Reshaping a nanobody against a Collinsella toxin family protein

The starting design is a nanobody modelled against a nucleotidyl transferase of the AbiEii/AbiGii toxin family from Collinsella, with all three binding loops (CDRs) touching the target. Every structure and outcome here is a computational prediction, not a laboratory measurement.

Target sequence: MARSAVEGLQEFQQHMQEAAGSYALIGGTACDILLAEAGLSFRATHDFDVVIVAGDRLPQTAEAIWTLVRDGGYRCGWGEGKGSCFYRFTEPKRPGYPHMIELFAKCPDFLKGREGIDVAPIHVDENISSLSAILLDDAYYSLFLQGIRTVGGVSVLGTEYIVPFKAKAYLDLKARREAGENVDSRKVKKHKRDALRLAQLLGESEGVDLRGELKDDMLAFVKDCEVGDVNLKQIGVAGATMVQLLETMKATYGLIG

Starting nanobody: EVQLVESGGGLVQPGGSLRLSCAASGFPIGSFPSIGWVRRAPGKGEELVARIRPNKGSTSYADSVKGRFTISADISKNTAYLQMNSLRVEDTAVYYCAKLRFYLLLGTYAVDYWGQGTLVTVSS

Predicted complex (target, then binder):
């Protein structure tokens, strides 16, 4: 049985038990968990990217996060956006805890007023601001809510749902870089490669019929991949061609016809 | 919450037939990627015998059972079936109903939920 080797996953799972379904891991750790479920390895990843579900269970989720942060002895940082907040927890004092936790909440007061947190402003980079913009979009946030599933006692965004997020992140950062923003090209390429690696796991889902901007964004991503030069074998996609991956994406997301 | 309950196992002579049933609860079988039968016998490991996508009607079988076994589903009863004909001694195993994810491009699977299993013994 393949298991994720991400450091801190067991401790994270234990602390977040009572918040199951009220958050989801996204990003590299979620990709590692999903690929490991299928018996595949992923690139080294140390960061936990967490999205909080707004709703009646928010206080319960906040308490679980606060307990994790307090028990781990994290350095805490925050950034406030329009209608949202980011937290970054780094440098845990205890072994076996996640190396870094980045947390997005679609509410500006998620952990506001918690006693004992000495919170400093964080530098908001292009990747964080792009992810924030995507999650503040009602269509993408609604898609996120549909895709939360449990793997190994941890809430993650499922494969069919995280692929559109990775694709959108890639397109946004690529466009910002082409417009002259100082965006690390390696981070841009990583989103595209992650999406293609996850695409191997598609084709047996019920499908996710994308509409409107979600459909337009996935079509743009598919077109980008058709004309691109990604070496699939170098990124660990050994058993499929680009044509097969893109056909599977089109079928999964209702992009055909 | 999710439950898969198998029935229909037993003792049968070579060349005989059995029909296994898998009653699902906690989810509609018509809305999931696959439901199937996995068997385990001592010394042989685990084998995905048959799977069906009830919403599309597509099926697949292990080479060892093609032409002898038929998987089907009744969405209105939330039940999957495995008709096993021309049984052989080597079909002796515990048969598990499974709600599974089949990775078409990889040719592998992962099981989301296992049933308790039903024993099929083929002997003279």
């Amino acid at each position: 049985m393949a298991r994720s080797a991400v450091e801190g996953l067991q401790e994270f799972q234990q602390h977040m038990q009572e918040a199951a379904g009220s958050y989801a891991l996204i990003g590299g750790t979620a990709c590692d968990i999903l690929l490991a479920e299928a018996g595949l390895s992923f690139r080294a990843t140390h960061d936990f990217d967490v999205v909080i579900v707004a709703g009646d269970r928010l206080p319960q989720t906040a308490e679980a996060i606060w307990t994790l942060v307090r028990d781990g002895g994290y350095r805490c940082g925050w950034g406030e956006g329009k209608g949202s907040c980011f937290y970054r927890f780094t440098e845990p004092k205890r072994p076996g805890y996640p190396h870094m936790i980045e947390l997005f909440a679609k509410c500006p007061d998620f952990l506001k007023g918690r006693e004992g947190i000495d919170v400093a402003p964080i530098h908001v980079d292009e990747n964080i601001s792009s992810l924030s913009a995507i999650l503040l979009d009602d269509a993408y946030y609604s898609l996120f809510l549909q895709g939360i599933r449990t793997v190994g006692g941890v809430s993650v965004l499922g494969t069919e749902y995280i692929v559109p997020f990775k694709a959108k992140a890639y397109l946004d950062l690529k466009a910002r870089r082409e417009a002259g923003e100082n965006v690390d090209s390696r981070k841009v390429k990583k989103h595209k490669r992650d999406a293609l690696r996850l695409a191997q796991l598609l084709g047996e889902s019920e499908g996710v019929d994308l509409r409107g901007e979600l459909k337009d964004d996935m079509l743009a991503f598919v077109k980008d991949c058709e004309v691109g030069d990604v070496n699939l074998k170098q990124i660990g996609v050994a058993g499929a061609t680009m044509v097969q991956l893109l056909e599977t994406m089109k079928a999964t997301y209702g992009l055909i016809g | 919450e999710v439950q898969l309950v198998e029935s229909g196992g037993g003792l049968v002579q070579p060349g005989g037939s059995l029909r296994l049933s898998c009653a699902a609860s906690g989810f509609p079988i018509g809305s999931f990627p696959s439901i199937g039968w996995v068997r385990r016998a001592p010394g042989k490991g685990e084998e995905l015998v048959a799977r069906i996508r009830p919403n599309k009607g597509s099926t697949s079988y292990a080479d060892s059972v093609k032409g002898r076994f038929t998987i089907s589903a009744d969405i209105s009863k939330n039940t999957a079936y495995l008709q096993m004909n021309s049984l052989r001694v080597e079909d002796t195993a515990v048969y598990y109903c499974a709600k599974l994810r089949f990775y078409l491009l990889l040719g592998t699977y992962a099981v989301d939920y296992w049933g308790q299993g039903t024993l099929v013994t083929v002997s003279s």

Numbering is sequential along each chain. Binder F32, P33 and S34 in CDR1 and R51 and R53 in CDR2 gather around the target's E204 to E206. In CDR3, F102 rests on target E204, Y103 on target A38 and L201, and L106 on target L40 and Q200. Each round makes substitutions in the parent, the best nanobody so far.

1. What does L104R do at a CDR3 position where leucine has no steady hold on the target? It is favored by the calculation, and the variant becomes the parent. The arginine only grazes target T248, so its own contacts explain little. The benefit may lie elsewhere: binder R53 gains a hydrogen bond to the backbone of target E204, and binder L105 settles against target Q200.

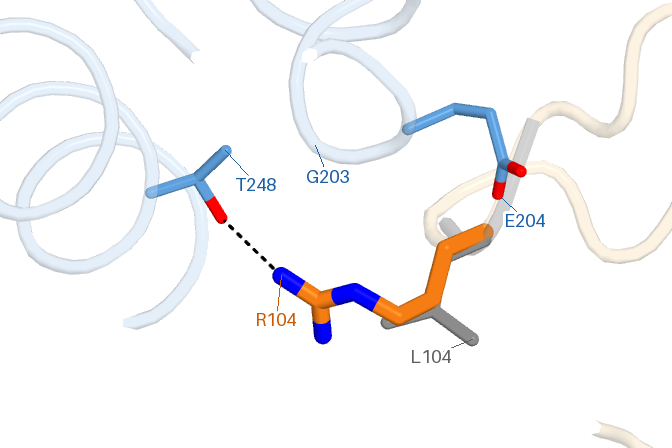
L104R is shown with the old side chain in gray, the new one in orange, and target G203, E204 and T248 in blue. In every panel, a dashed line is a polar contact in that particular model; the text follows the consensus of the predictions, so the two can differ.

2. How does P33R+T108I fare, when neither P33 in CDR1 nor T108 in CDR3 now touches the target consistently? The pair is strongly disfavored, and the parent stays. The variant has no reliable placement. Either residue might help shape its loop, particularly the rigid proline, but the contacts offer no explanation.

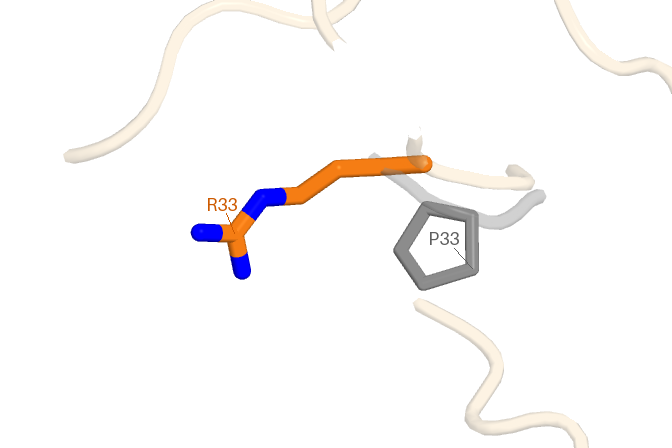
P33R is laid onto the parent's pose, with no target residue close enough to draw.

3. What follows from F102V+A110R in CDR3, where this parent's F102 lacks a steady contact and A110 brushes target M1 and E37? The calculation is about neutral, so neither is kept. Valine skims target E204. The arginine hydrogen-bonds to the backbone of target E37 but lies near target R3, whose positive charge may offset the gain.

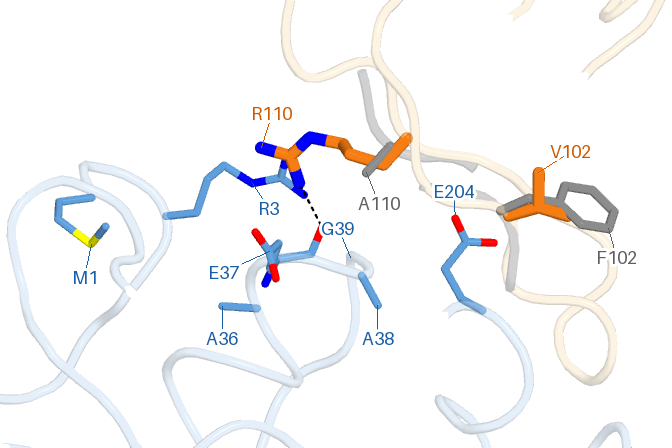
F102V+A110R is shown with target residues including M1, R3, E37 and E204.

4. Binder R53 hydrogen-bonds to the backbone of target E204 and leans on S205, while binder L105 lies against target Q200 and T248, so what comes of R53S+L105N? It is heavily disfavored and dropped. No dependable pose emerges. Serine probably lacks arginine's reach, and asparagine lacks leucine's nonpolar surface, though their effects cannot be separated.

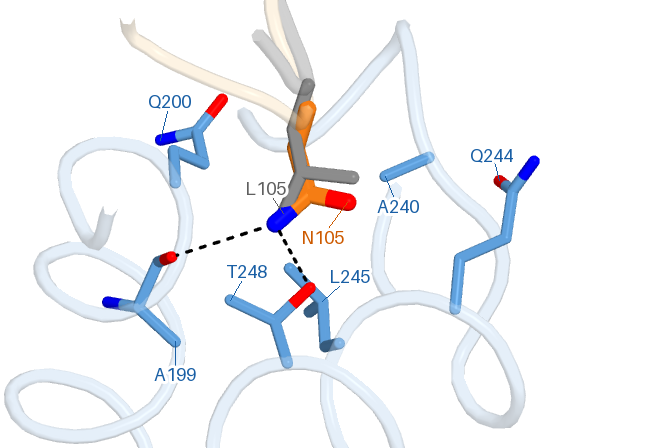
L105N is shown among target residues including Q200, Q244, L245 and T248.

5. What about R101Y+A110R, where binder R101 forms a salt bridge with target E37 near positive target R149, and binder A110 lightly touches target M1 and E37? The calculation favors the pair, and both carry forward. Y101 hydrogen-bonds to target E160 and the backbone of L201 and G203, while R110 takes over the salt bridge, still near target R149. Binder F102 also gains a backbone hydrogen bond with target E204. Since A110R brings no gain alongside F102V, it may help only once R101 gives up the glutamate, or the tyrosine may supply the benefit.

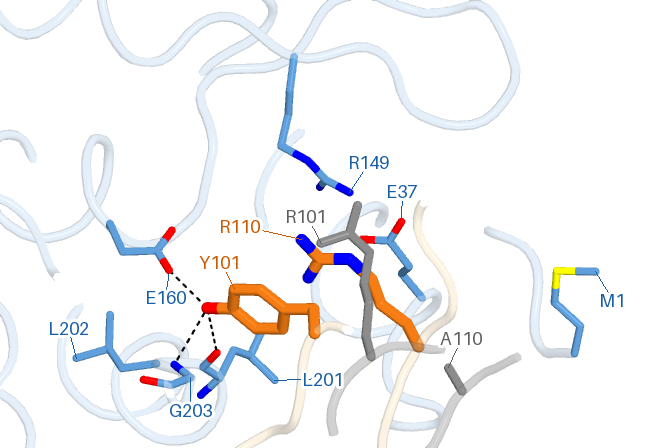
R101Y+A110R is shown with target residues including E37, R149, E160, L201 and G203.

6. How does Y103K+R104H turn out, given that binder Y103 covers target A38 and L201, and binder R104 now hydrogen-bonds to the target backbone at L202 and G203 and touches E204 and T248? It is strongly disfavored by the calculation, leaving the parent in place. The variant cannot be positioned with confidence. A charged lysine likely suits the nonpolar patch poorly, and histidine may be too short to replace arginine.

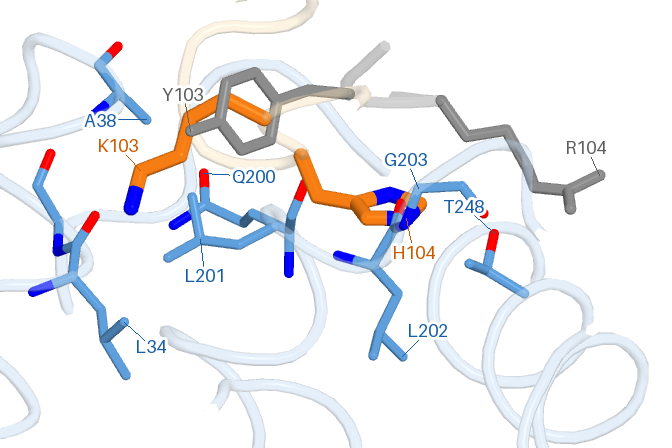
Y103K+R104H is overlaid on the parent's pose, near target A38, L201, L202, G203 and T248.

7. What happens when R110Y alone replaces the arginine that pairs with target E37 beside R149? The calculation disfavors it by a wide margin, and arginine stays. Tyrosine lies against target M1 and E37 but cannot form a salt bridge. Binder Y101 also trades its hydrogen bonds to target E160, L201 and G203 for one to R149, suggesting that the charge pair helps position the rest of CDR3.

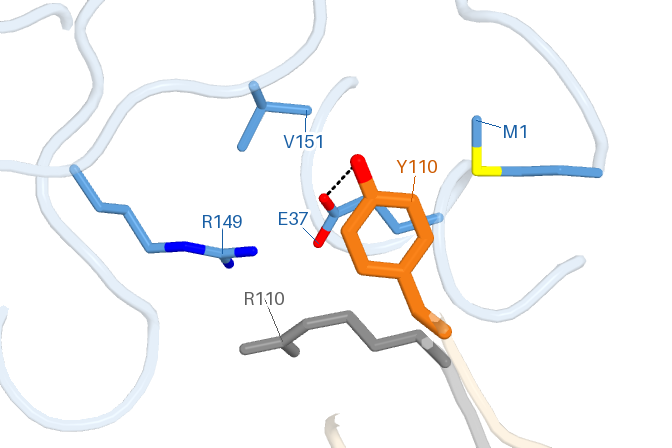
R110Y is shown with target M1, E37, R149 and V151.

8. With binder Y103 on target A38 and L201, and binder L105 now on target Q244 and L245, what does Y103M+L105S bring? It is sharply disfavored and set aside. There is no trustworthy pose to inspect. Flexible methionine may be a poor stand-in for a flat ring, and serine offers the target helix little surface to pack against.

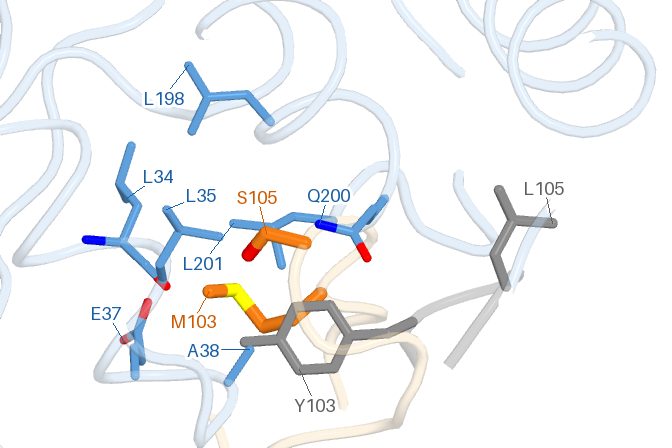
Y103M+L105S is placed on the parent's pose, with target residues including L34, A38, Q200 and L201.

9. How does CDR1 respond to F32N+S34Y, now that neither old residue keeps a steady target contact? The pair is favored by the calculation and joins the parent. N32 hydrogen-bonds to the backbone of target S205, Y34 hydrogen-bonds to target E204, and both nestle against S205. These polar contacts appear to outweigh the loss of the salt bridge between binder R51 and target E204, though neither substitution can be credited alone.

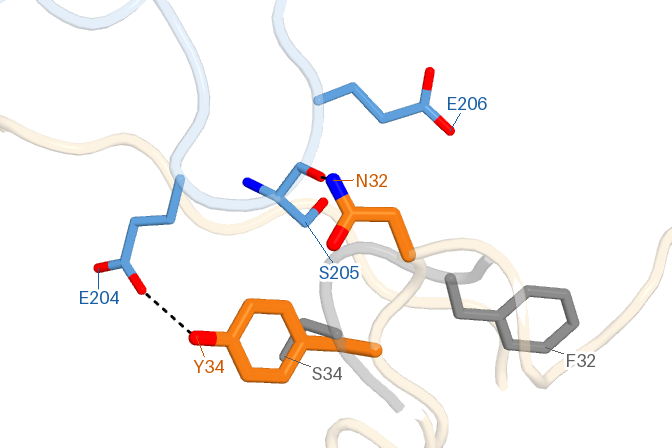
F32N+S34Y is shown beside target E204, S205 and E206.

10. What is the effect of N55S+F102V, where N55 in CDR2 has no lasting contact and F102 rests on target E204, hydrogen-bonded backbone to backbone? It is neither favored nor disfavored, so the parent stands. S55 remains unengaged, and valine keeps both contacts, plausibly because a backbone bond needs no aromatic ring.

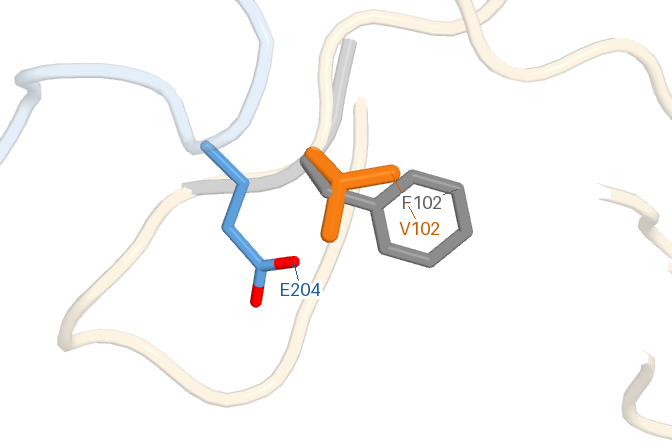
F102V is shown next to target E204.

11. Where does F102K+R110N lead, changing the residue on target E204 and the one salt-bridged to target E37? The calculation disfavors it, and it is not kept. Lysine preserves the old contacts and adds a salt bridge to target E204, while asparagine touches target E37 without pairing charges. Together with round 7, this points to the loss of R110 as the likely cost.

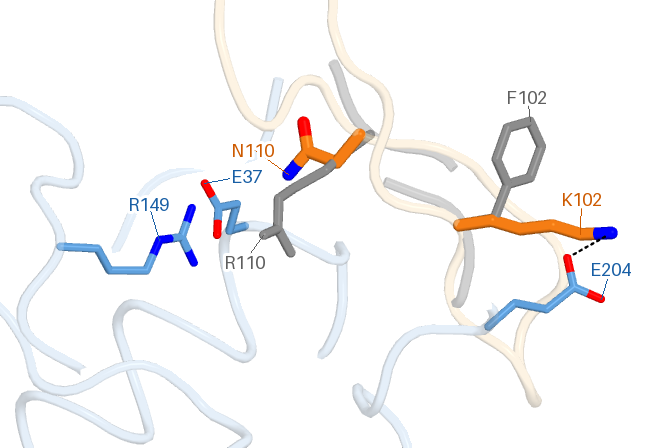
F102K+R110N is shown with target E37, R149 and E204.

12. What does F102V+D112E do, with binder F102 against target E204 and binder D112 now salt-bridged to target R149? The result is about level with the parent, which is retained. Valine again preserves the contacts with target E204. E112 loses the salt bridge and sits near negative target E206, at no evident cost.

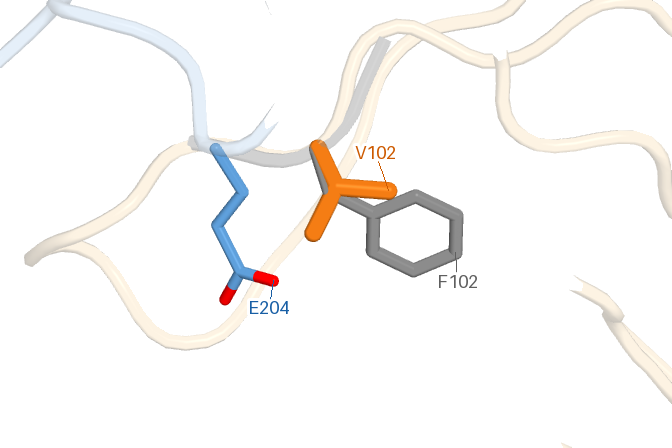
The F102V substitution of this pair is shown with target E204.

13. And how does D112E fare alone, replacing that same partner of target R149? The calculation again has no clear preference, and aspartate stays. The longer glutamate once more gives up the bridge and approaches target E206, so this particular charge pair probably contributes little.

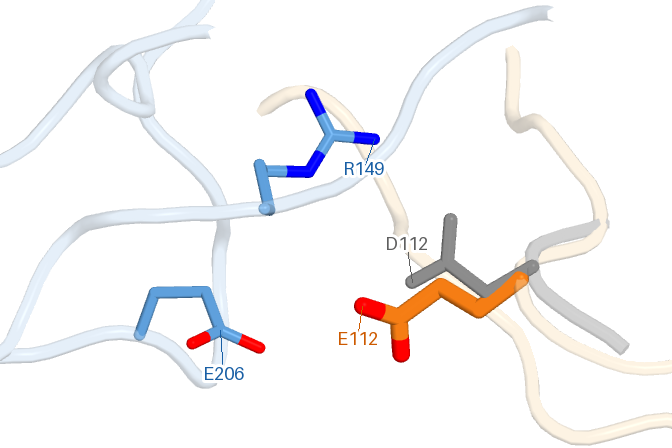
D112E is shown with target R149 and E206.

14. Binder Y34 hydrogen-bonds to target E204 and touches S205, and binder L106 meets target L40, so what comes of Y34E+L106S? It is disfavored by the calculation and discarded. E34 puts a negative charge beside target E204, and S106 loses the contact between the two leucines. Repulsion, lost nonpolar packing or both could be responsible.

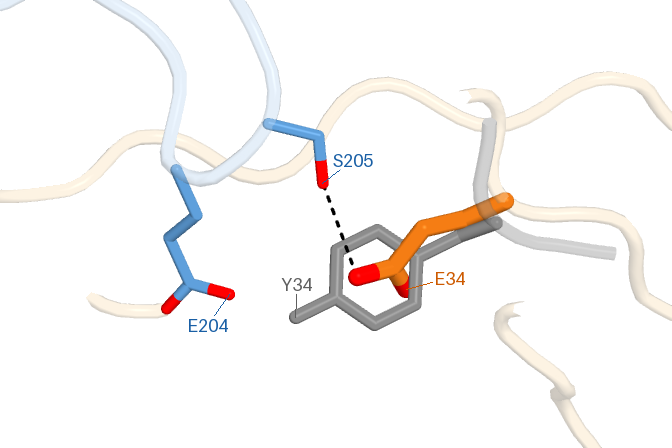
Y34E is shown beside target E204 and S205.

15. What about P33L+Y101T, where binder P33 just reaches target S205 and binder Y101 hydrogen-bonds to target E160, L201 and G203? The calculation strongly disfavors it, so the parent remains. Neither new residue holds a contact, and binder F102 and R104 lose their backbone bonds with target E204 and L202. Threonine is probably too short to anchor CDR3 here, although removing the proline may also matter, as in round 2.

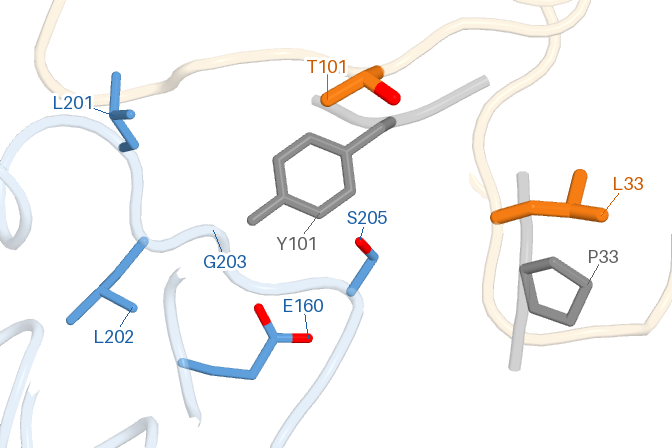
P33L+Y101T is shown with target E160, L201, L202, G203 and S205.

16. How does F102H compare, putting a smaller, more polar ring in place of the one on target E204? It comes out about even and is not adopted. Histidine keeps both the packing and the backbone hydrogen bond, as valine and lysine do, which suggests that the main chain matters most here.

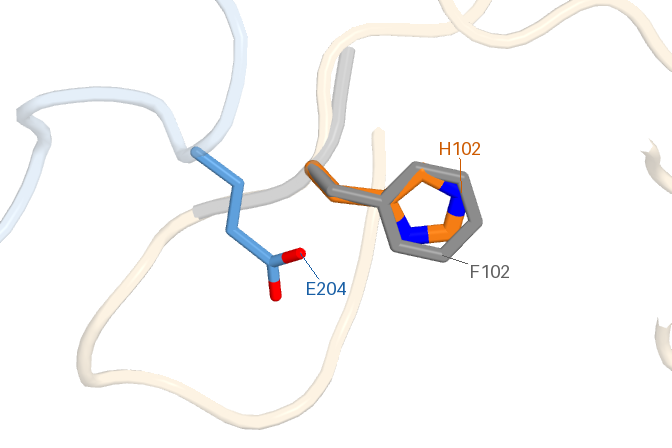
F102H is shown next to target E204.

The best design overall is the parent from round 9, carrying F32N+S34Y+R101Y+L104R+A110R. It is strongly favored by the calculation over the start, and its interface is predicted with moderate confidence.

Final nanobody: EVQLVESGGGLVQPGGSLRLSCAASGFPIGSNPYIGWVRRAPGKGEELVARIRPNKGSTSYADSVKGRFTISADISKNTAYLQMNSLRVEDTAVYYCAKLYFYRLLGTYRVDYWGQGTLVTVSS

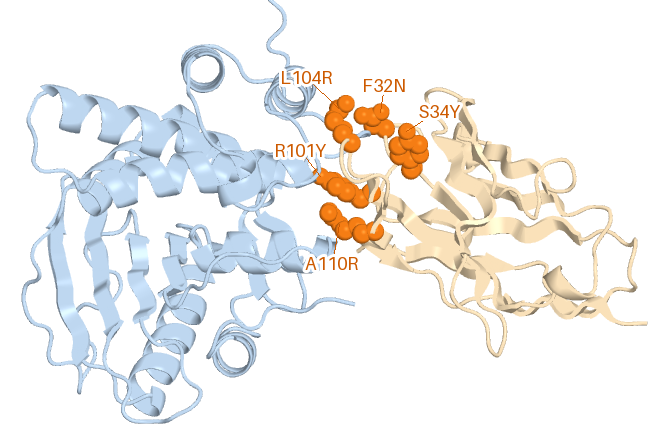
The whole final complex is shown with the target in pale blue, the binder in pale orange, and side chains that differ from the start as orange spheres.

What does this target want from a binder? The predictions favor a CDR3 that hydrogen-bonds along the target backbone from L201 to E204. Binder Y101 seems central, with the length and hydroxyl group to engage target E160 as well, while binder positions 102 and 104 pair backbone to backbone. Arginine is preferred to leucine at 104, and binder R110 supplies a positive charge for target E37. In CDR1, the neutral hydrogen-bonding pair N32 and Y34 suits target E204 and S205. Bulky binder residues Y103, L105 and L106 cover target A38, L201, L245 and L40, though their importance is inferred only from paired substitutions.

The predictions tolerate valine or histidine at binder position 102, serine at 55 and glutamate at 112. They argue against removing the charge at binder position 110 and, on the evidence of pairs, against replacing P33, shortening R53 or Y101, putting an acid at 34, or trading the bulky packing residues for small polar or charged ones.